A phenylalanine projecting from a loop marks the binding site on the target, a YchJ-like middle NTF2-like domain-containing protein from Bacteroidota. Two helices of a 65-residue minibinder close around its ring. All structures and binding outcomes described here are computed predictions, not measurements.

Target sequence: MEKCPCGLPNSYEACCGVFHNSFKHAPTAALLMRSRYAAYVLGKIDYLWETTHVSTRHFHDKVSMKQWAEQSTWLQLQILEVGTQKVRFKAFYLDEKGQNQTHHEASNFVYEAGKWYYVDGIFL

Starting binder: MSRRARRLVRQVGGTVARLARAGDHRGFERYLEDVKEYARDRNLLTEEEVDEVERALREVFAENQ

Folding the sequences together gives this model.
């Protein structure tokens, strides 16, 4: 049984798969962040789009999300700081040339109408 | 170009390419201004990095016409 790509010890089906298959919404910003990382690993682009807050969605693009997800070999997610509405993390991946890359972000989230959304982040 | 600027170009580049394929020059200029304001309002980028993003997005537009 494969562990969830988000790095938590449970199977995908018992972890981020619950959120990706619309069984439940992620209950915290940190779990939303993990589920979005897993969505990049698995190419769940609609999930990424639907969990991006409408106020910033104009500055995102499904094709670009898909390209980054597909061109990357995702290695590891490292959560560095967790707040109620903020998560700082590193995502480690190999780019399309096979070179090691680190995506370091301090991300902002909001809770609206019973659901967490990614808003934006500072790239570090 | 800085990593922050490159990340933003990656994030919005698909939208710019679609505007270019549609020949929508006015839509591109409006969108570019929106992106620049977004970057400034959120303190995402320095003015130098905003200029880098603008140059890169104009190249994306030109390449996709």
């Amino acid at each position: 049984m494969e562990k969830c790509p988000c790095g938590l010890p449970n199977s995908y089906e018992a972890c981020c798969g619950v959120f990706h298959n619309s069984f439940k919404h992620a209950p915290t910003a940190a779990l939303l962040m993990r589920s979005r990382y897993a969505a990049y690993v698995l190419g769940k682009i609609d999930y990424l789009w639907e969990t991006t807050h409408v106020s910033t969605r104009h500055f995102h693009d499904k094709v670009s999300m898909k390209q980054w997800a597909e061109q990357s070999t995702w290695l590891q997610l490292q959560i560095l700081e967790v707040g109620t509405q903020k998560v700082r993390f590193k995502a480690f991946y190999l780019d399309e040339k096979g070179q090691n890359q680190t995506h370091h972000e301090a991300s902002n989230f909001v809770y609206e109408a019973g659901k967490w959304y990614y808003v934006d982040g500072i790239f570090l | 170009m800085s990593r922050r600027a490159r990340r933003l170009v990656r994030q919005v580049g698909g939208t710019v390419a679609r505007l270019a394929r549609a020949g929508d020059h006015r839509g591109f200029e409006r969108y570019l201004e929106d992106v620049k304001e977004y970057a400034r309002d959120r303190n995402l980028l320095t003015e130098e990095e905003v200029d880098e993003v603008e140059r890169a997005l104009r190249e994306v537009f030109a390449e996709n016409q």

That ring, target Phe59, meets Val12 on the binder's first helix and Asp34, Val35 and Tyr38 on its second. Each step mutates the binder and is compared with the running best, initially the starting sequence.

Step 1 puts isoleucine in place of Tyr31 and glutamate in place of Asp34, second-helix residues that hydrogen bond to target His58. The predicted effect is strongly unfavorable for binding. No reliable pose emerges, perhaps because the hold on the target loop is disturbed, though neither mutation is isolated. Both are dropped.

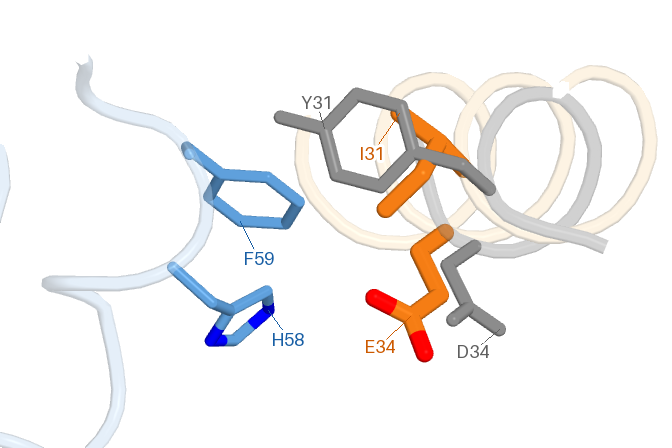
Isoleucine in place of Tyr31 and glutamate in place of Asp34, with old side chains gray, new ones orange, and target His58 and Phe59 blue. Only one of the repeated predictions is pictured each time, with dashes for its possible hydrogen bonds; the text goes by what most predictions agree on, which may be fewer bonds.

Step 2 puts histidine in place of Arg7, which rests against target His103 and Phe123 from the first helix. The modelled interaction benefits, making this the running best. Histidine keeps both partners and adds target Trp68, suggesting that a compact ring suits this aromatic cluster.

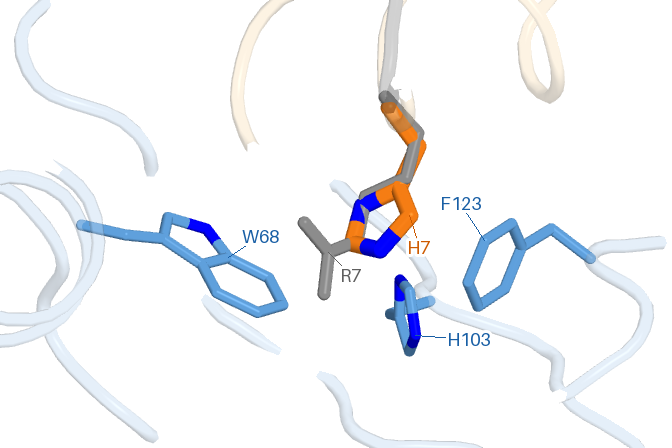
Histidine in place of Arg7, beside target Trp68, His103 and Phe123.

Step 3 puts methionine in place of Arg10, which contacts target Ser64 and Trp68 from the first helix, and leucine in place of Tyr31, a partner of target His58. The pair amounts to a large predicted downgrade. The binder's placement becomes uncertain, and losing either the charged group or the aromatic ring could be responsible.

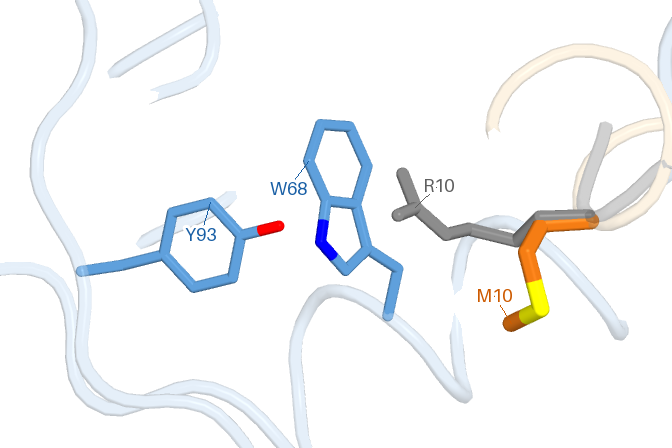
Methionine in place of Arg10, overlaid on the earlier pose near target Trp68 and Tyr93.

Step 4 tests only valine in place of Arg10, whose side chain lies against target Trp68. This binder is expected to grip far worse. It finds no convincing pose, plausibly because short, branched valine cannot reach the tryptophan and is less suited to a helix.

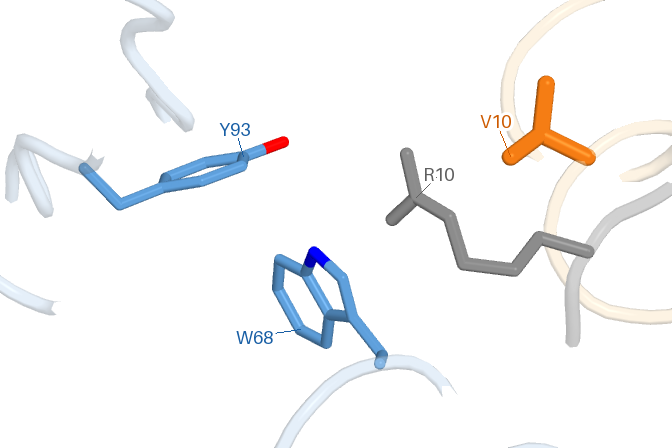
Valine in place of Arg10, near target Trp68 and Tyr93.

Step 5 puts tyrosine in place of Gly14, whose backbone in the first helix hydrogen bonds to target Ser64. The mutation is predicted to render the binder far less potent. No dependable complex results. Glycine probably allows a close approach that a bulky ring obstructs.

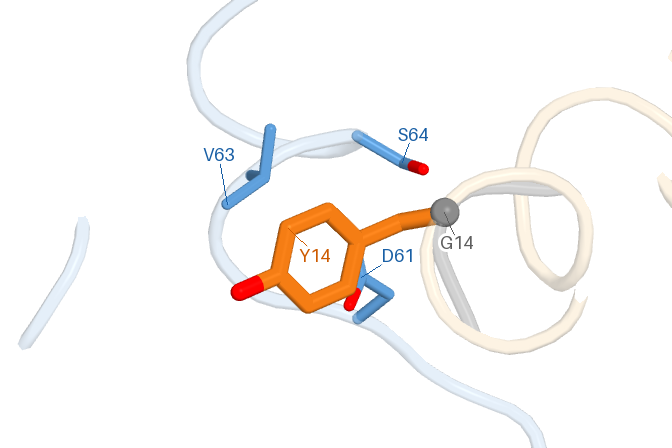
Tyrosine in place of Gly14, overlaid on the earlier pose near target Asp61, Val63 and Ser64.

Step 6 puts leucine in place of His7, at the aromatic cluster, and glycine in place of Leu44, a loop residue lying against target Ile122. The computed effect is strongly favorable, and both mutations carry forward. Leu7 loses target Trp68, and Gly44 only grazes Ile122. Elsewhere, binder Arg4 and Asn43 gain hydrogen bonds to the target backbone at Phe123 and Gly121, respectively, and binder Tyr38 reaches target Asp120. A smaller, more flexible loop residue may let the binder settle against this strand, although this step cannot separate the mutations.

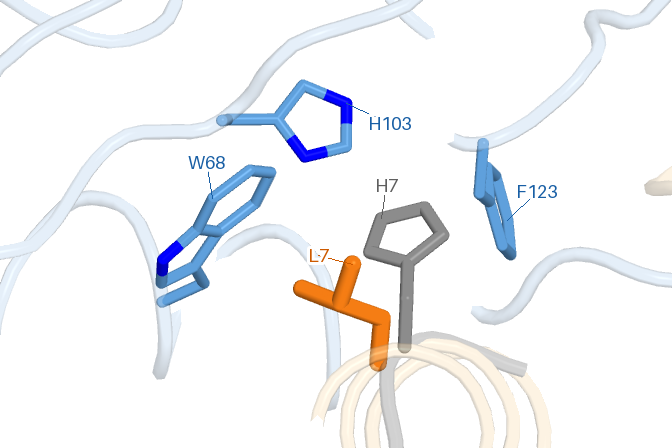
Leucine in place of His7, beside target Trp68, His103 and Phe123.

Step 7 puts methionine in place of Arg4, a first-helix residue that leans on target Phe123 and hydrogen bonds to its backbone. The predicted interaction suffers. Methionine touches target Phe123 and Leu124 but cannot supply that bond, and a new one from binder Arg3 to the backbone of target Thr102 apparently does not compensate.

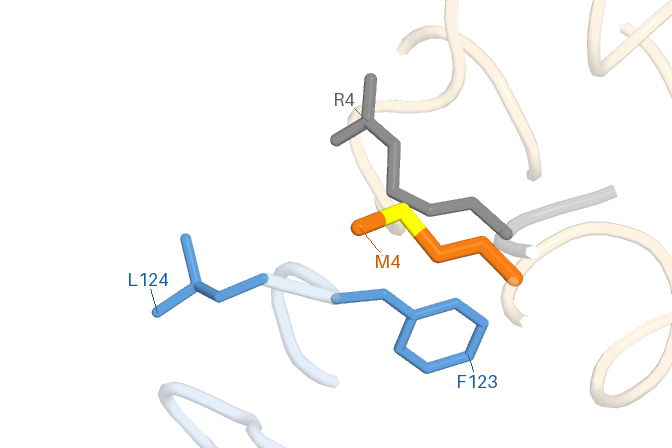
Methionine in place of Arg4, beside target Phe123 and Leu124.

Step 8 puts tyrosine in place of Arg10, the partner of target Ser64 and Trp68. This is a large downgrade to modelled binding. Tyrosine keeps the backbone bond to Ser64 and gains a hydrogen bond to target Glu96, but leaves Trp68. Arginine's flat, cationic group against the tryptophan ring may be worth more than the new bond.

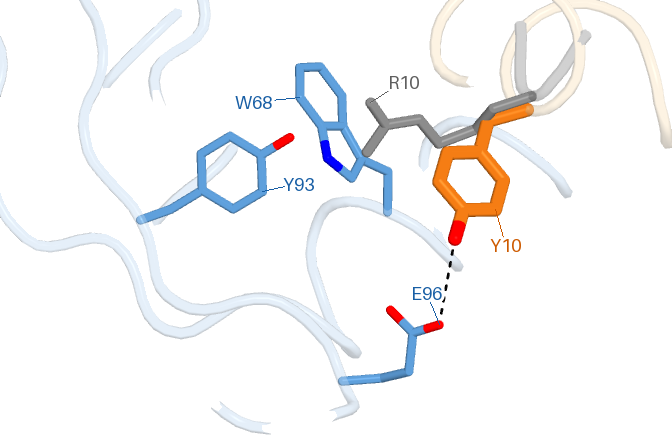
Tyrosine in place of Arg10, near target Trp68, Tyr93 and Glu96.

Step 9 puts tryptophan in place of Gly44, which only brushes target Ile122. The binder is predicted to grip far worse. Its position is unresolved, consistent with a large side chain crowding the loop away from the target strand.

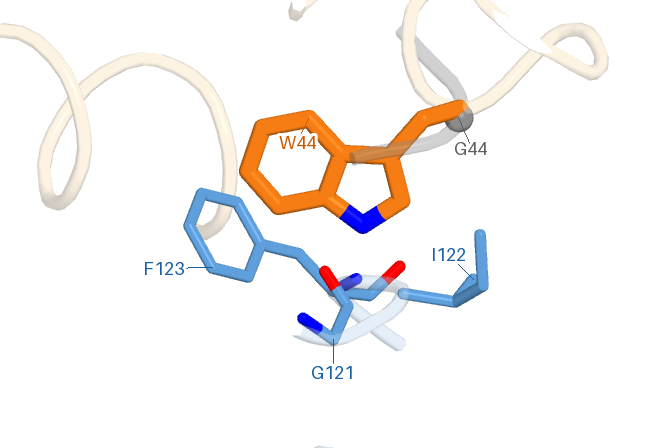
Tryptophan in place of Gly44, overlaid on the earlier pose near target Gly121, Ile122 and Phe123.

Step 10 puts lysine in place of Arg42 and glutamate in place of Asn43, at the end of the second helix. Arg42 forms a salt bridge with target Asp120, while Asn43 bonds to the target backbone at Gly121 and Phe123. The pair is expected to leave the binder far less potent. No trustworthy pose remains. Glutamate's side chain lacks asparagine's hydrogen bond donor and might repel Asp120, but lysine could also contribute.

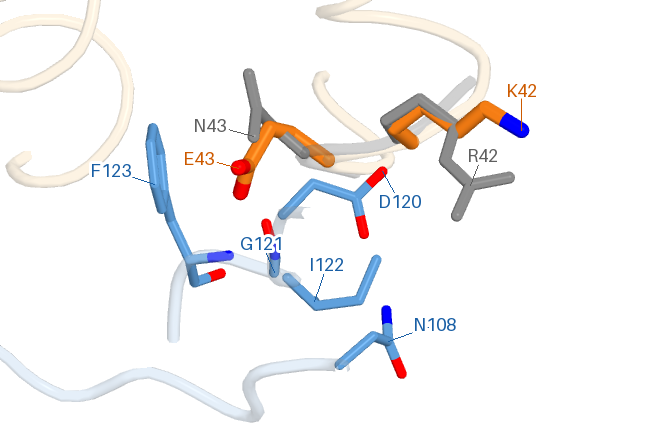
Lysine in place of Arg42 and glutamate in place of Asn43, overlaid on the earlier pose near target Asp120, Gly121 and Phe123.

Step 11 puts serine in place of Gly13, which skims target Ser64, and lysine in place of Arg18, which forms a salt bridge with target Asp61. The predicted effect of these first-helix mutations is about neutral, and neither is kept. Serine makes only marginal contact and lysine has no stable partner. New backbone hydrogen bonds from binder Gly14 and Thr15 to Asp61 may offset the lost bridge.

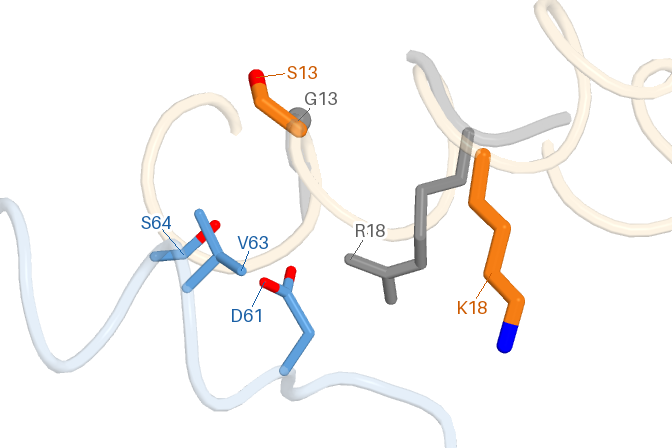
Serine in place of Gly13 and lysine in place of Arg18, near target Asp61, Val63 and Ser64.

Step 12 puts leucine in place of Arg4 and methionine in place of Asn43, residues that bond to the target backbone around Phe123. The computed interaction suffers greatly. No clear binding mode survives, possibly because neither nonpolar side chain can donate a hydrogen bond.

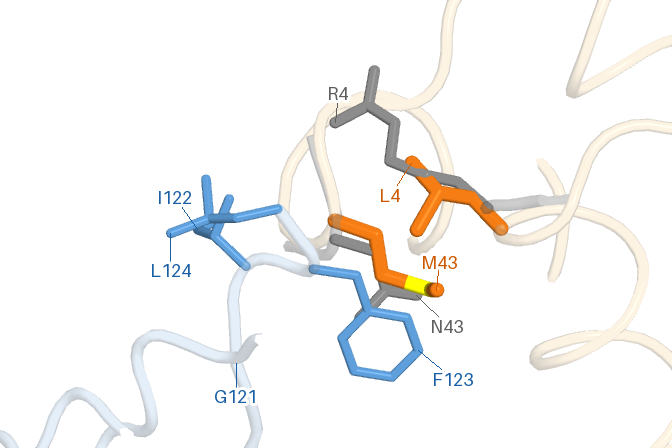
Leucine in place of Arg4 and methionine in place of Asn43, near target Gly121 through Leu124.

Step 13 puts glycine in place of Tyr38, which spans target Phe59 and Asp120, and isoleucine in place of Asn43, a partner of target Gly121 and Phe123. Together they are a severe predicted downgrade. The pose is uncertain, and lost aromatic packing, a looser helix or the missing amide could each explain it.

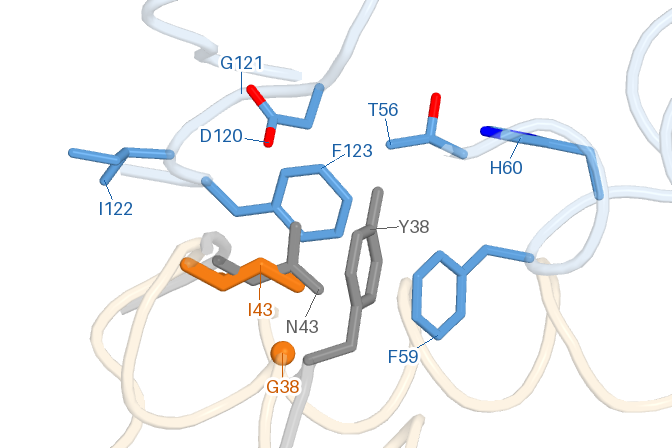
Glycine in place of Tyr38 and isoleucine in place of Asn43, near target Phe59, Asp120, Gly121 and Phe123.

Step 14 puts phenylalanine in place of Tyr31, which hydrogen bonds to the backbone of target His58. The modelled binder grips about the same, so tyrosine stays. Phenylalanine lacks the hydroxyl for that bond but meets target Phe59, apparently an even trade.

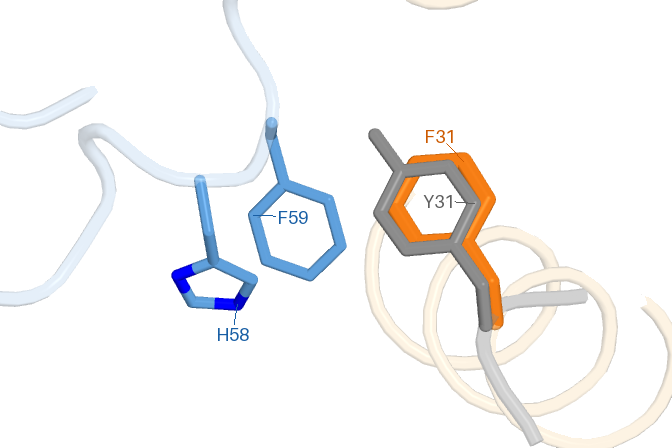
Phenylalanine in place of Tyr31, beside target His58 and Phe59.

Step 15 again puts valine in place of Arg10, at target Ser64 and Trp68, now in the binder carrying Leu7 and Gly44. The variant is predicted to be far less potent. The backbone bond to Ser64 persists and binder Arg3 bonds to target Thr102, but position 10 no longer touches Trp68, the likely cost.

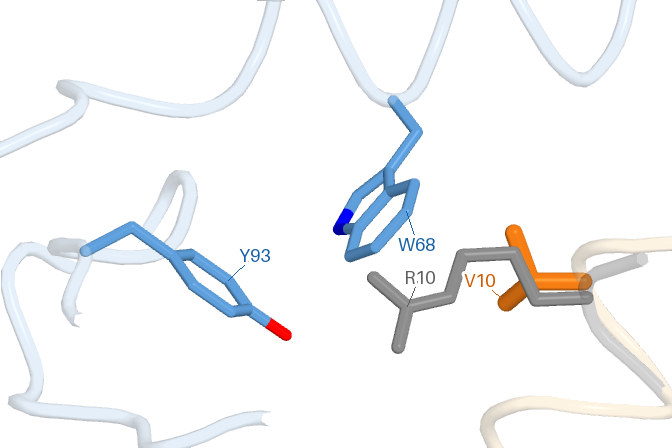
Valine in place of Arg10, with target Trp68 and Tyr93.

Step 16 puts methionine in place of Leu8, a first-helix residue that scarcely reaches target Phe123. The computed effect is about neutral, and leucine remains. Methionine makes fuller contact with the ring, and the contacts do not explain why this brings no gain.

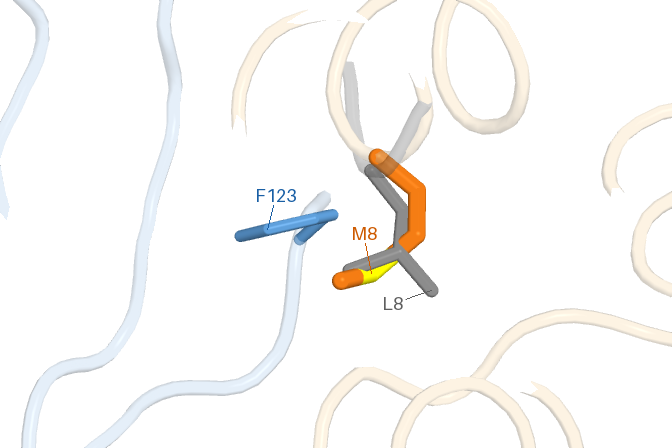
Methionine in place of Leu8, beside target Phe123.

Step 17 puts glutamate in place of Arg10, against target Trp68, and glutamine in place of Gly44, near target Ile122. The predicted interaction suffers badly. The Trp68 contact disappears, binder Leu7 leaves target His103, and binder Arg4 and Asn43 lose their hydrogen bonds to target Phe123. Charge reversal, added loop bulk or both may shift the binder.

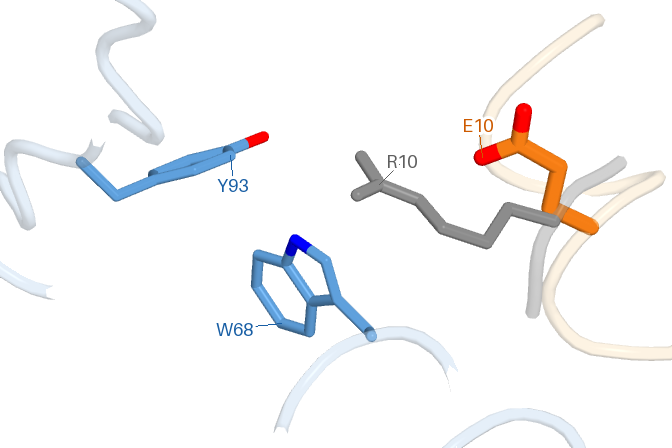
Glutamate in place of Arg10, near target Trp68 and Tyr93.

Step 18 puts lysine in place of Tyr38, which lies against target Phe59 and Asp120. This is a large downgrade to expected binding. No reliable arrangement is found. Although lysine could pair with the aspartate, its flexible chain probably cannot replace the ring's broad packing surface.

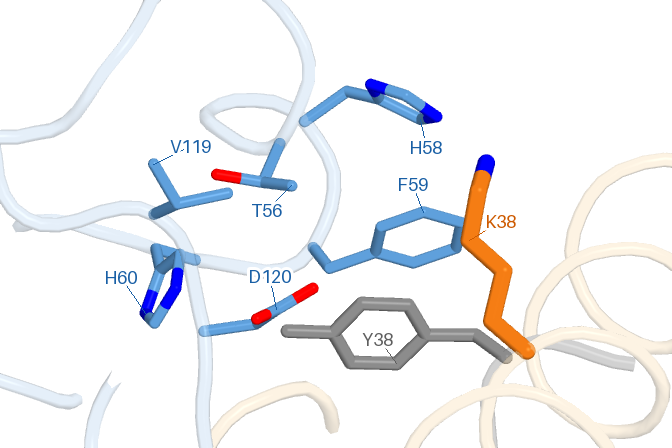
Lysine in place of Tyr38, overlaid on the earlier pose near target Phe59, His60 and Asp120.

Step 19 puts histidine in place of Leu7, which touches target His103 and Phe123. This binder is predicted to grip better and becomes the running best. Histidine regains target Trp68, again suggesting that its ring fits the cluster. The reversal also points to Gly44 as the source of the gain in step 6.

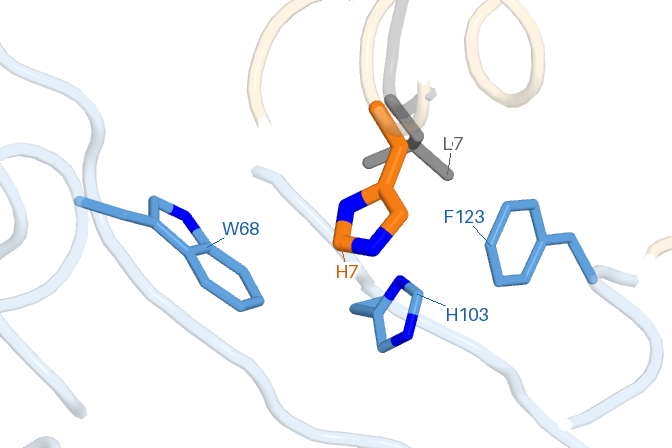
Histidine in place of Leu7, beside target Trp68, His103 and Phe123.

The best design overall carries histidine in place of Arg7 and glycine in place of Leu44. It is predicted to bind far better than the start, with a confidently modelled interface.

Final binder: MSRRARHLVRQVGGTVARLARAGDHRGFERYLEDVKEYARDRNGLTEEEVDEVERALREVFAENQ

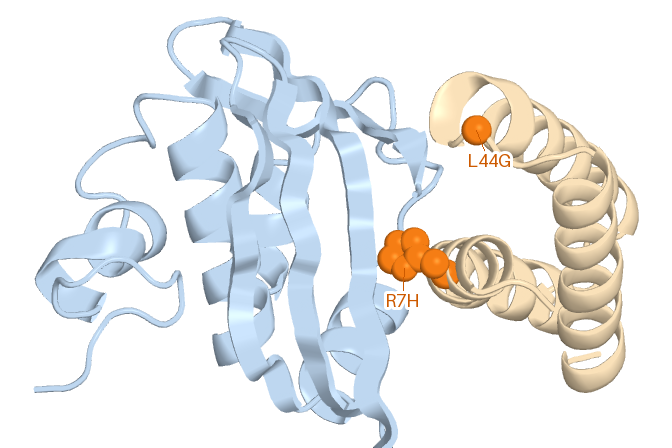
The final complex, with the target pale blue, the binder pale orange and the changed residues, His7 and Gly44, as orange spheres.

The predictions favor a binder that covers the target's aromatic residues and hydrogen bonds to its terminal strand. On the first helix, they favor histidine at 7 against target Trp68, His103 and Phe123, arginine at 10 against Trp68, and arginine at 4 for the Phe123 backbone. On the second, they favor Tyr38 against target Phe59 and accept either tyrosine or phenylalanine at 31. Binder Arg42 and Asn43 appear to secure target Asp120 and the adjoining backbone, though neither is mutated alone, while binder Gln11, Val12 and Val35 contact the Phe59 loop but are untested.

Binder positions 8, 13 and 18 tolerate the modest mutations tried. The predictions argue against bulk in place of Gly14 or Gly44, against replacements of Arg10 that give up target Trp68, and against trading hydrogen bonds to the terminal strand for nonpolar contact.